# Side-chain swaps in a minibinder against a Promicromonosporaceae carrier domain

The target was a carrier domain-containing protein from Promicromonosporaceae, possibly just one domain of it. Its site combined a helical surface, where nonpolar and charged side chains mingled, with adjoining loops and the N-terminal tail.

Target sequence: MPTSSPRLPPADLGTPEIVRSITDVVLEIPADLPHDARFDDHDVDSLVLAEAAVVVTRLYGVEVHEWELRDAGTLQGVADVVRERVAAHRAGR

Starting binder, 94 residues: SKKEIIEEIKFNIFIMIEVLKKQLGDKFKKVEEIFEELVDAIDSGKITDDVLEKIQKKFEKALEKLDLPDKKEKKRIIKYIEKKFKKLIELLNQ

Predicted starting complex, target first:
């Protein structure tokens, strides 16, 4: 199993940084997709969101699933889920 | 740097492994040895475009042989592998 050096999350948990960390790896999500664009309207399917979930889980050290990203519906929603999950993890919840 | 490029390649391989575990469930075992070959090539420092292309073809053949009930999803998984190997080759050659 390869280990990855870039497991450190961005220090800034702002939406642009979280989104960039996803779009740098998940090529099916355009880097310029508006953060309020709905995945359903832009050919972002379950395989793409499964990859995104794996990426954020690895980068931020929290467990996030495909269905949670699908329910979030947009990149802004995804960033919100990641931010809340990181906050909960740091608080021990 | 060369070290940073190798770490980025390893990161992408880790993502591929985890995605395929989720998509294939128990059938991941059918491609597990191919991932081991890919990891071994990276760890040995013997990674080239030709090695990546040969391993990609092994993945595509193994995935085509899988009896997946959703043929559209099988094609999406094969296309995903194609895109990821193009990215790995691009990283290797930057």

The binder met this site mainly through helices 1 and 4. A script chose each swap and applied it to the working design, the best so far. All structures were computed rather than measured, so every effect on binding is a prediction.

## Trial 1: I15H

Binder I15, in helix 1, rested against target E51, V54 and V55. Histidine was predicted to impair binding severely. The complex could no longer be modelled with confidence, leaving the new contacts unknown. A polar ring probably suited the valine surface poorly.

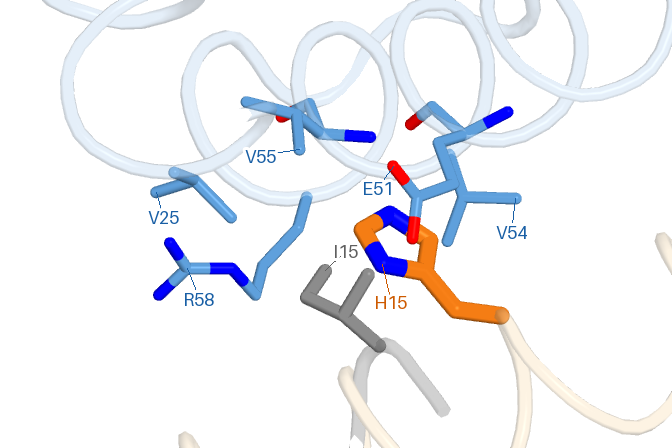
I15H near target E51, V54 and V55, with the old side chain gray, the new one orange and target residues blue. These views use one predicted model apiece and draw its polar contacts as dashes; the text follows the consensus of the predictions, so the two can differ.

## Trial 2: V39L

Binder V39, in helix 2, had no consistent contact with the target. Leucine left predicted binding essentially unchanged and was not kept. It found no stable partner either, and contacts gained elsewhere, including binder E8 with target R7, brought no evident benefit.

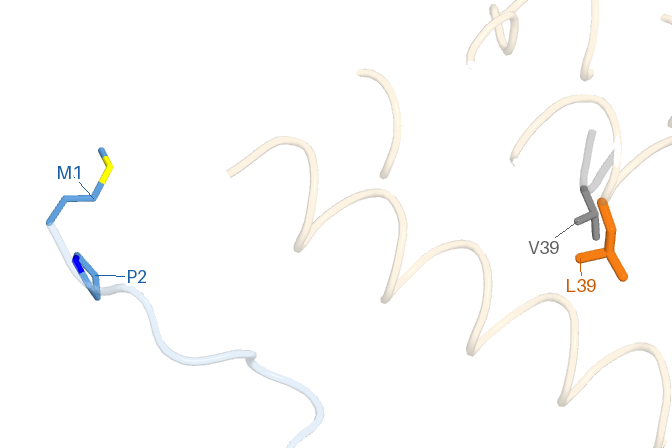
V39L near target M1 and P2.

## Trial 3: Q23M

Binder Q23, in helix 1, lay against target L47. With methionine the modelled interaction got stronger, and the swap entered the working design. M23 still met L47, plausibly a better match for a nonpolar chain than for an amide. Elsewhere, binder E8 and F11 engaged target R7, and binder R76 formed a salt bridge with target E28.

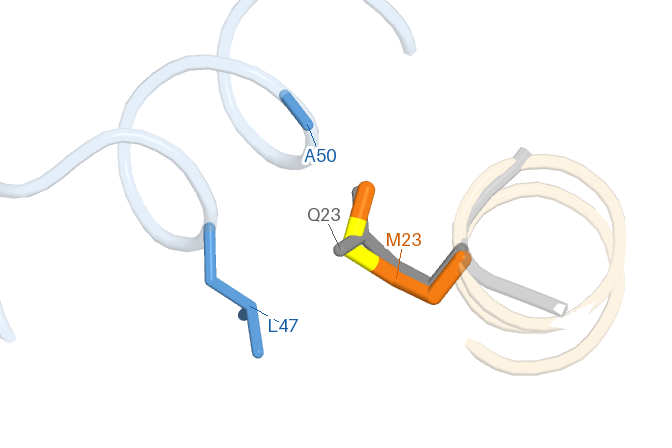
Q23M near target L47 and A50.

## Trial 4: K22R

Binder K22, in helix 1, leaned on target V54. Arginine performed about equally in silico, so lysine stayed. The V54 contact persisted, presumably because either residue could offer a hydrocarbon stem.

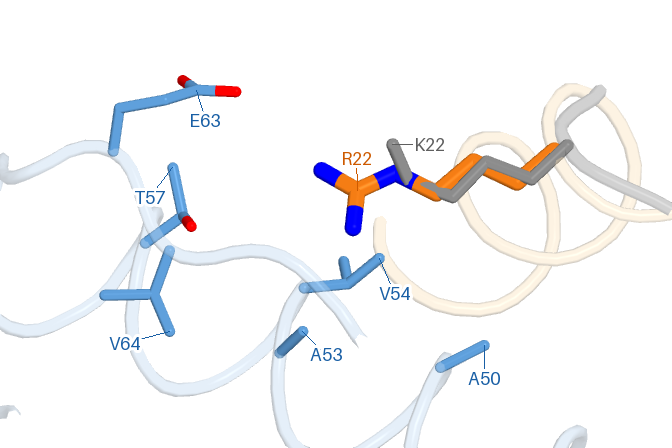
K22R near target A50, A53 and V54.

## Trial 5: R76V

Binder R76, in helix 4, formed salt bridges with target E28 and D45 and touched target L47. Valine was far inferior by the score. It only grazed L47, and binder K83 lost its packing against target E28. Short and uncharged, valine could not replace the salt bridges, which likely explained the drop.

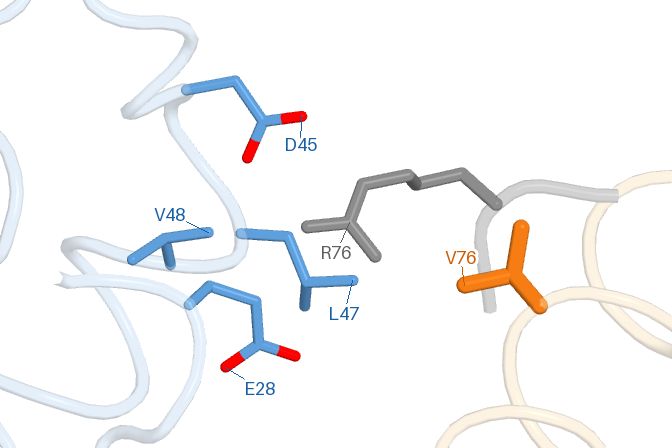
R76V near target E28, D45 and L47.

## Trial 6: K87Y

Binder K87, in helix 4, sat against target L27. The tyrosine variant underperformed in silico and was dropped. Y87 still reached L27, but binder R76 lost target E28 and L47. The bulky ring may have disturbed how the helix was seated.

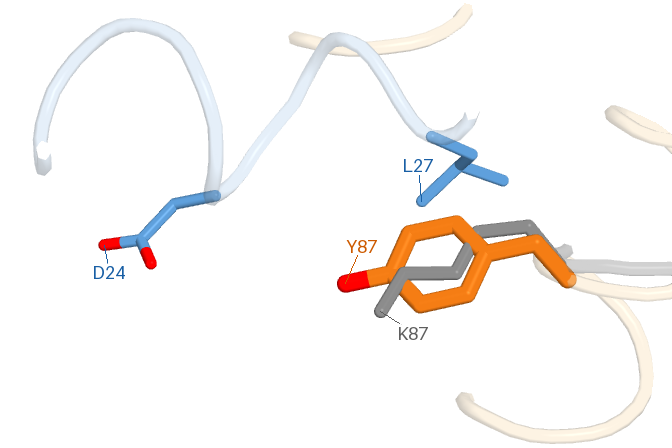
K87Y near target D24 and L27.

## Trial 7: K84R

Binder K84, in helix 4, made a salt bridge with target E51. Arginine was predicted to improve binding and was carried forward. R84 kept that bridge, hydrogen-bonded to the backbone of target V25 and touched target L27. Its broad guanidinium group apparently served several partners at once, outweighing the lost contact between binder F11 and target L59.

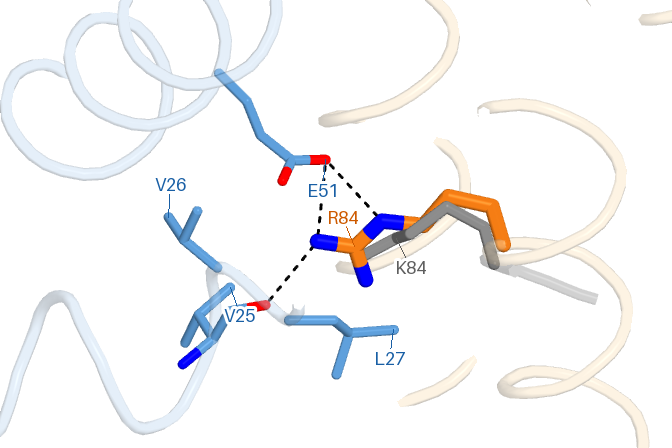
K84R near target V25, L27 and E51.

## Trial 8: Y80F

Binder Y80, in helix 4, contacted target L47 and E51 and hydrogen-bonded to the latter. The modelled interaction got much weaker with phenylalanine. F80 retained only its packing against E51, while binder I15 lost target V54 and binder R76 lost target E28 and L47. The hydroxyl had probably anchored the ring and helped position its neighbors.

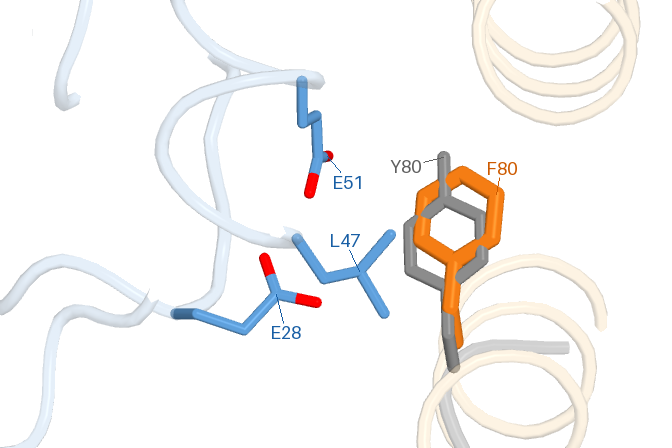
Y80F near target E28, L47 and E51.

## Trial 9: R76K

Binder R76 spanned target E28 and D45 while resting on target L47. Lysine underperformed badly in silico. It held only D45, and binder I15, K83 and R84 each lost a contact too. Positive charge alone seemed insufficient, perhaps because linking both acids took arginine's reach and forked tip.

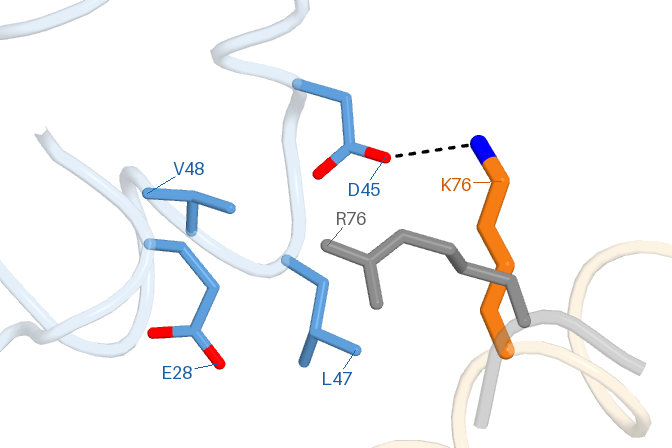
R76K near target E28, D45 and L47.

## Trial 10: F14L

Binder F14, in helix 1, lay against target R58. Leucine was predicted to impair binding greatly. It still touched R58, so the contacts alone did not explain the loss. An aromatic face can attract arginine through a cation–π interaction, which leucine cannot supply.

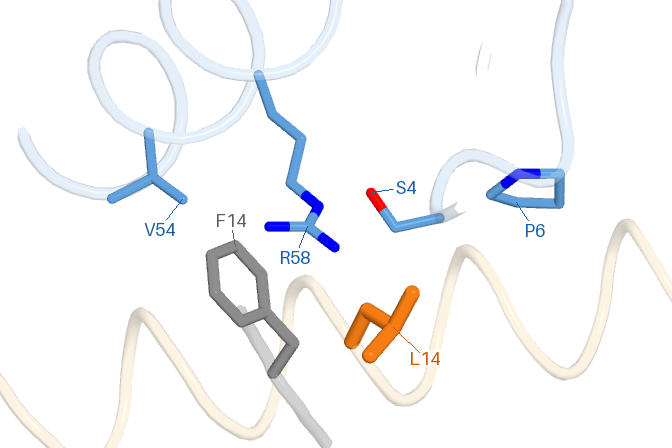
F14L near target V54 and R58.

## Trial 11: K83R

Binder K83, in helix 4, both rested against target E28 and formed a salt bridge with it. By the score, arginine was far inferior. R83 preserved those contacts and binder F11 regained target L59, but binder R76 lost E28, and binder Y80 lost target L47 and its hydrogen bond to target E51. The larger head group may have crowded this network.

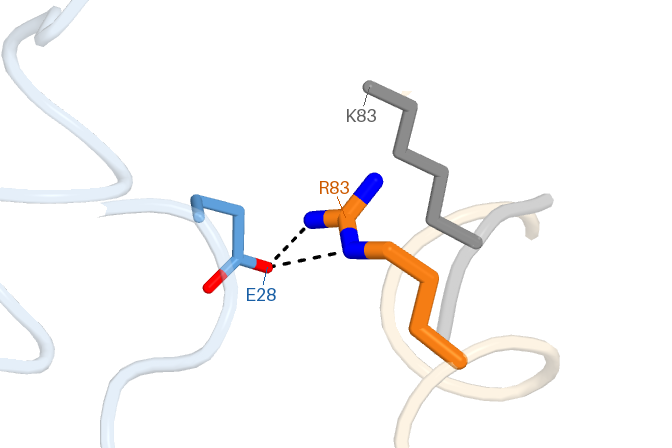
K83R near target E28.

## Trial 12: V19T

Binder V19, in helix 1, touched target L47, E51 and V54. Threonine outperformed it in silico and joined the working design. T19 contacted only E51, while binder F11 recovered target L59. A hydroxyl might suit the neighboring carboxylate better than a methyl, but no new hydrogen bond appeared, so the reason remained uncertain.

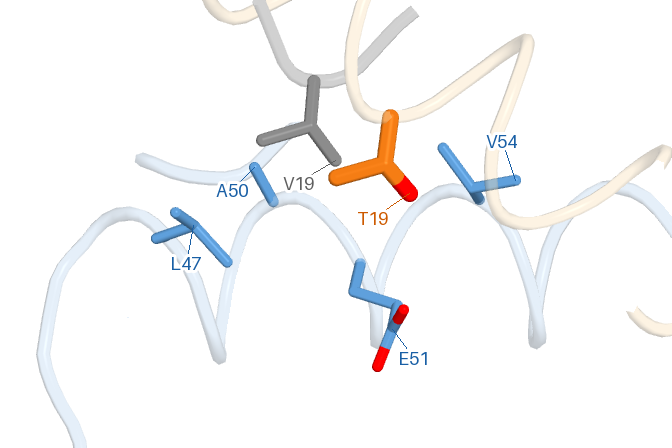
V19T near target L47, E51 and V54.

## Trial 13: Y80R

Binder Y80 lay across target L47 and E51, hydrogen-bonding to E51. Arginine made the modelled interaction far weaker. R80 formed salt bridges with target E28 and E51 but left L47, while binder R76 lost its bridge to E28 and binder K83 its packing there. The new charge seemed to compete for an acid that already had partners.

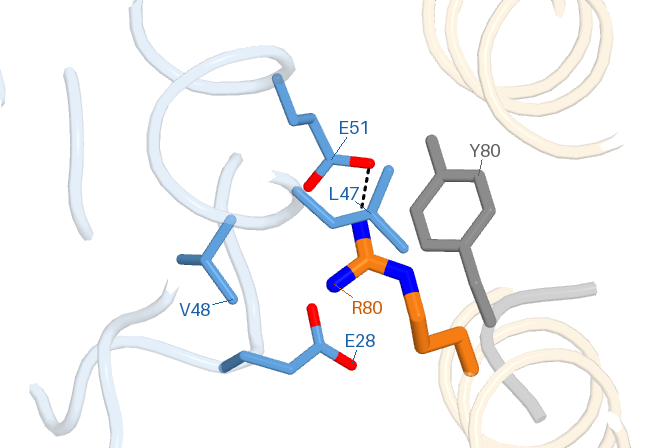
Y80R near target E28, L47 and E51.

## Trial 14: I15V

Binder I15 nestled among target E51, V54 and V55. Valine made no appreciable difference to predicted binding, and isoleucine remained. V15 kept those partners and added target V25, while binder F11 reached target R58. Set beside histidine, this suggested that branched, nonpolar character mattered more than exact size.

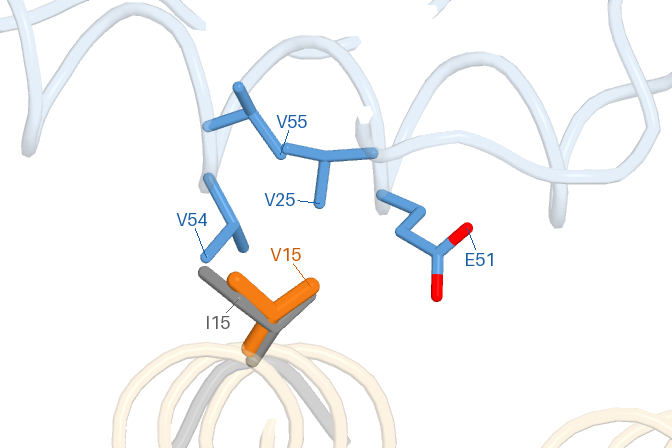
I15V near target V25, E51, V54 and V55.

## Trial 15: Y80F

Phenylalanine was tried again, now with T19 present, where binder Y80 touched target L47 and hydrogen-bonded to target E51. It was inferior by the score. F80 contacted both residues but lacked the hydrogen bond. Binder R76, K83 and R84 each lost a contact, and gains elsewhere, including an R84 salt bridge to target E28, did not compensate. The hydroxyl again looked important.

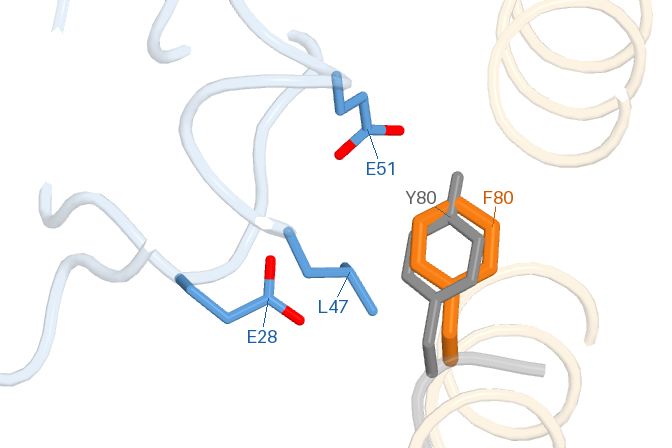
Y80F near target E28, L47 and E51.

## Trial 16: E18D

Binder E18, in helix 1, bordered target V54. Aspartate came out about level by the score and was not adopted. D18 kept V54 and gained a salt bridge to target R58, which binder F11 and I15 now also touched. The cost of stripping water from the charges may have offset their attraction.

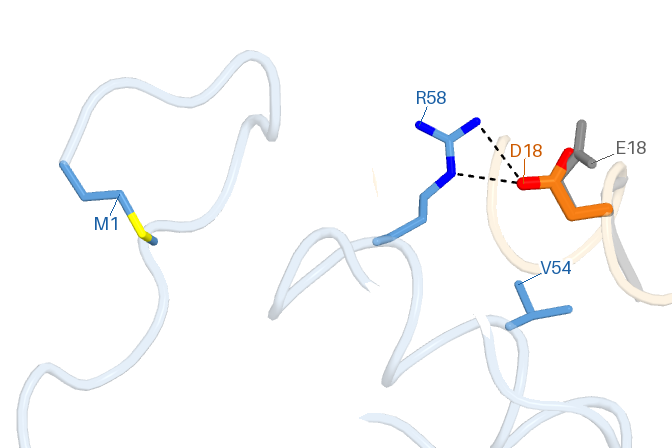
E18D near target V54 and R58.

## Trial 17: K87M

Binder K87 rested on target L27. With methionine the modelled interaction was about as strong, so lysine stayed. M87 maintained the contact, suggesting that a slender, flexible chain sufficed here, charged or not.

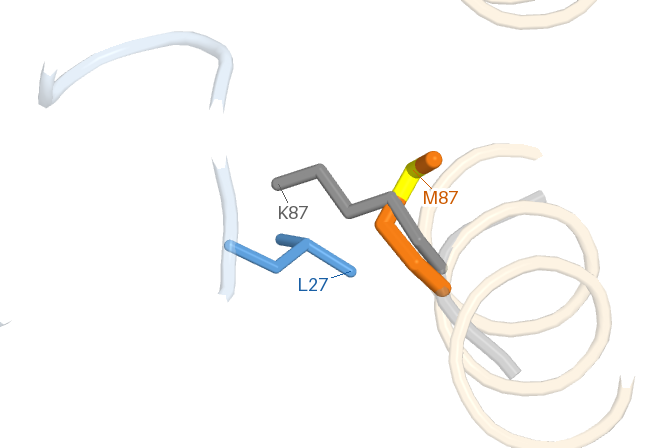
K87M near target L27.

## Trial 18: R76K

Lysine was retried on the T19 background, where binder R76 still engaged target E28, D45 and L47. The swap was predicted to impair binding sharply. K76 again kept only D45, while binder K83 lost its packing with target E28 and binder K87 lost target L27. Binder F11 gained target R58, but that apparently could not replace arginine's span across both acids.

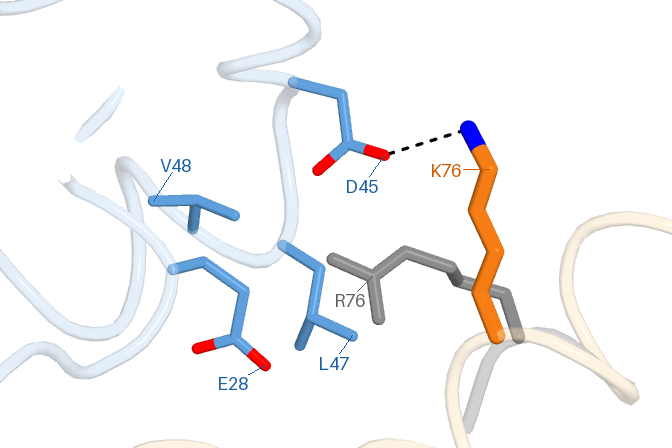
R76K near target E28, D45 and L47.

## Trial 19: K10L

Binder K10, in helix 1, only brushed target P2, T3 and S4. The leucine variant underperformed heavily in silico. L10 grazed just P2, and the binder settled into a different position. Binder F11 lost target R7, V25 and L59, while binder I5 met target D24 and binder E8 met target V25 and R58. Lysine's faint contacts did not explain so large a change.

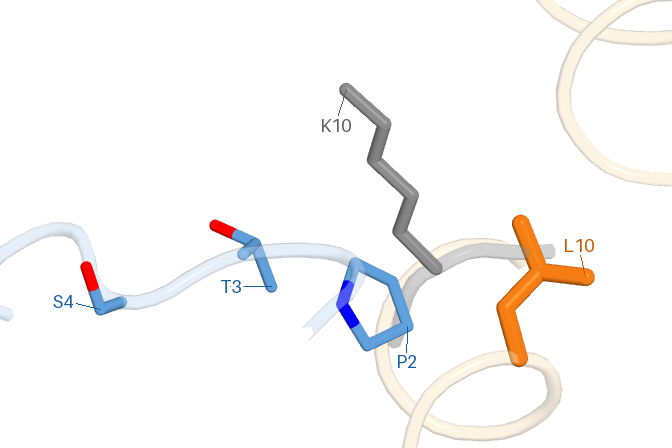
K10L near target P2, T3 and S4.

## The final design

The best design carried V19T+Q23M+K84R. It was far superior to the start by the score, and its interface was modelled with confidence.

Final sequence: SKKEIIEEIKFNIFIMIETLKKMLGDKFKKVEEIFEELVDAIDSGKITDDVLEKIQKKFEKALEKLDLPDKKEKKRIIKYIEKRFKKLIELLNQ

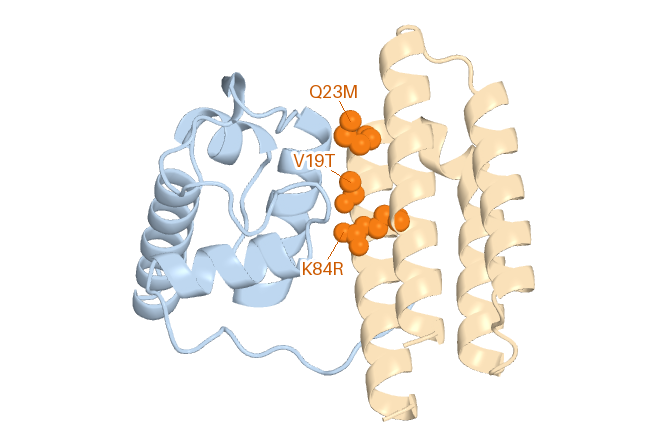
The final complex, with the target pale blue, the binder pale orange and the side chains changed by V19T+Q23M+K84R as orange spheres.

## What this target wants from a binder

On binder helix 1, the predictions favored a branched, nonpolar residue at 15 against target V54 and V55, aromatic F14 against target R58, threonine at 19 beside target E51, and methionine at 23 on target L47. Binder F11 covered target R7, V25 and L59 but was never varied.

On helix 4, they favored a precise arrangement around the target's acids. Binder R76 linked target E28 and D45, Y80 offered its hydroxyl to target E51, K83 paired with target E28, and R84 joined target E51 to the backbone of target V25. Position 87 accepted lysine or methionine against target L27, and binder positions 18, 22 and 39 tolerated the conservative swaps tried.

The predictions argued against histidine at binder position 15, leucine at 10 or 14, tyrosine at 87, and replacing R76 or Y80. They also disfavored arginine at 80 or 83, where even a new or preserved salt bridge to target E28 came with the loss of the one made by binder R76.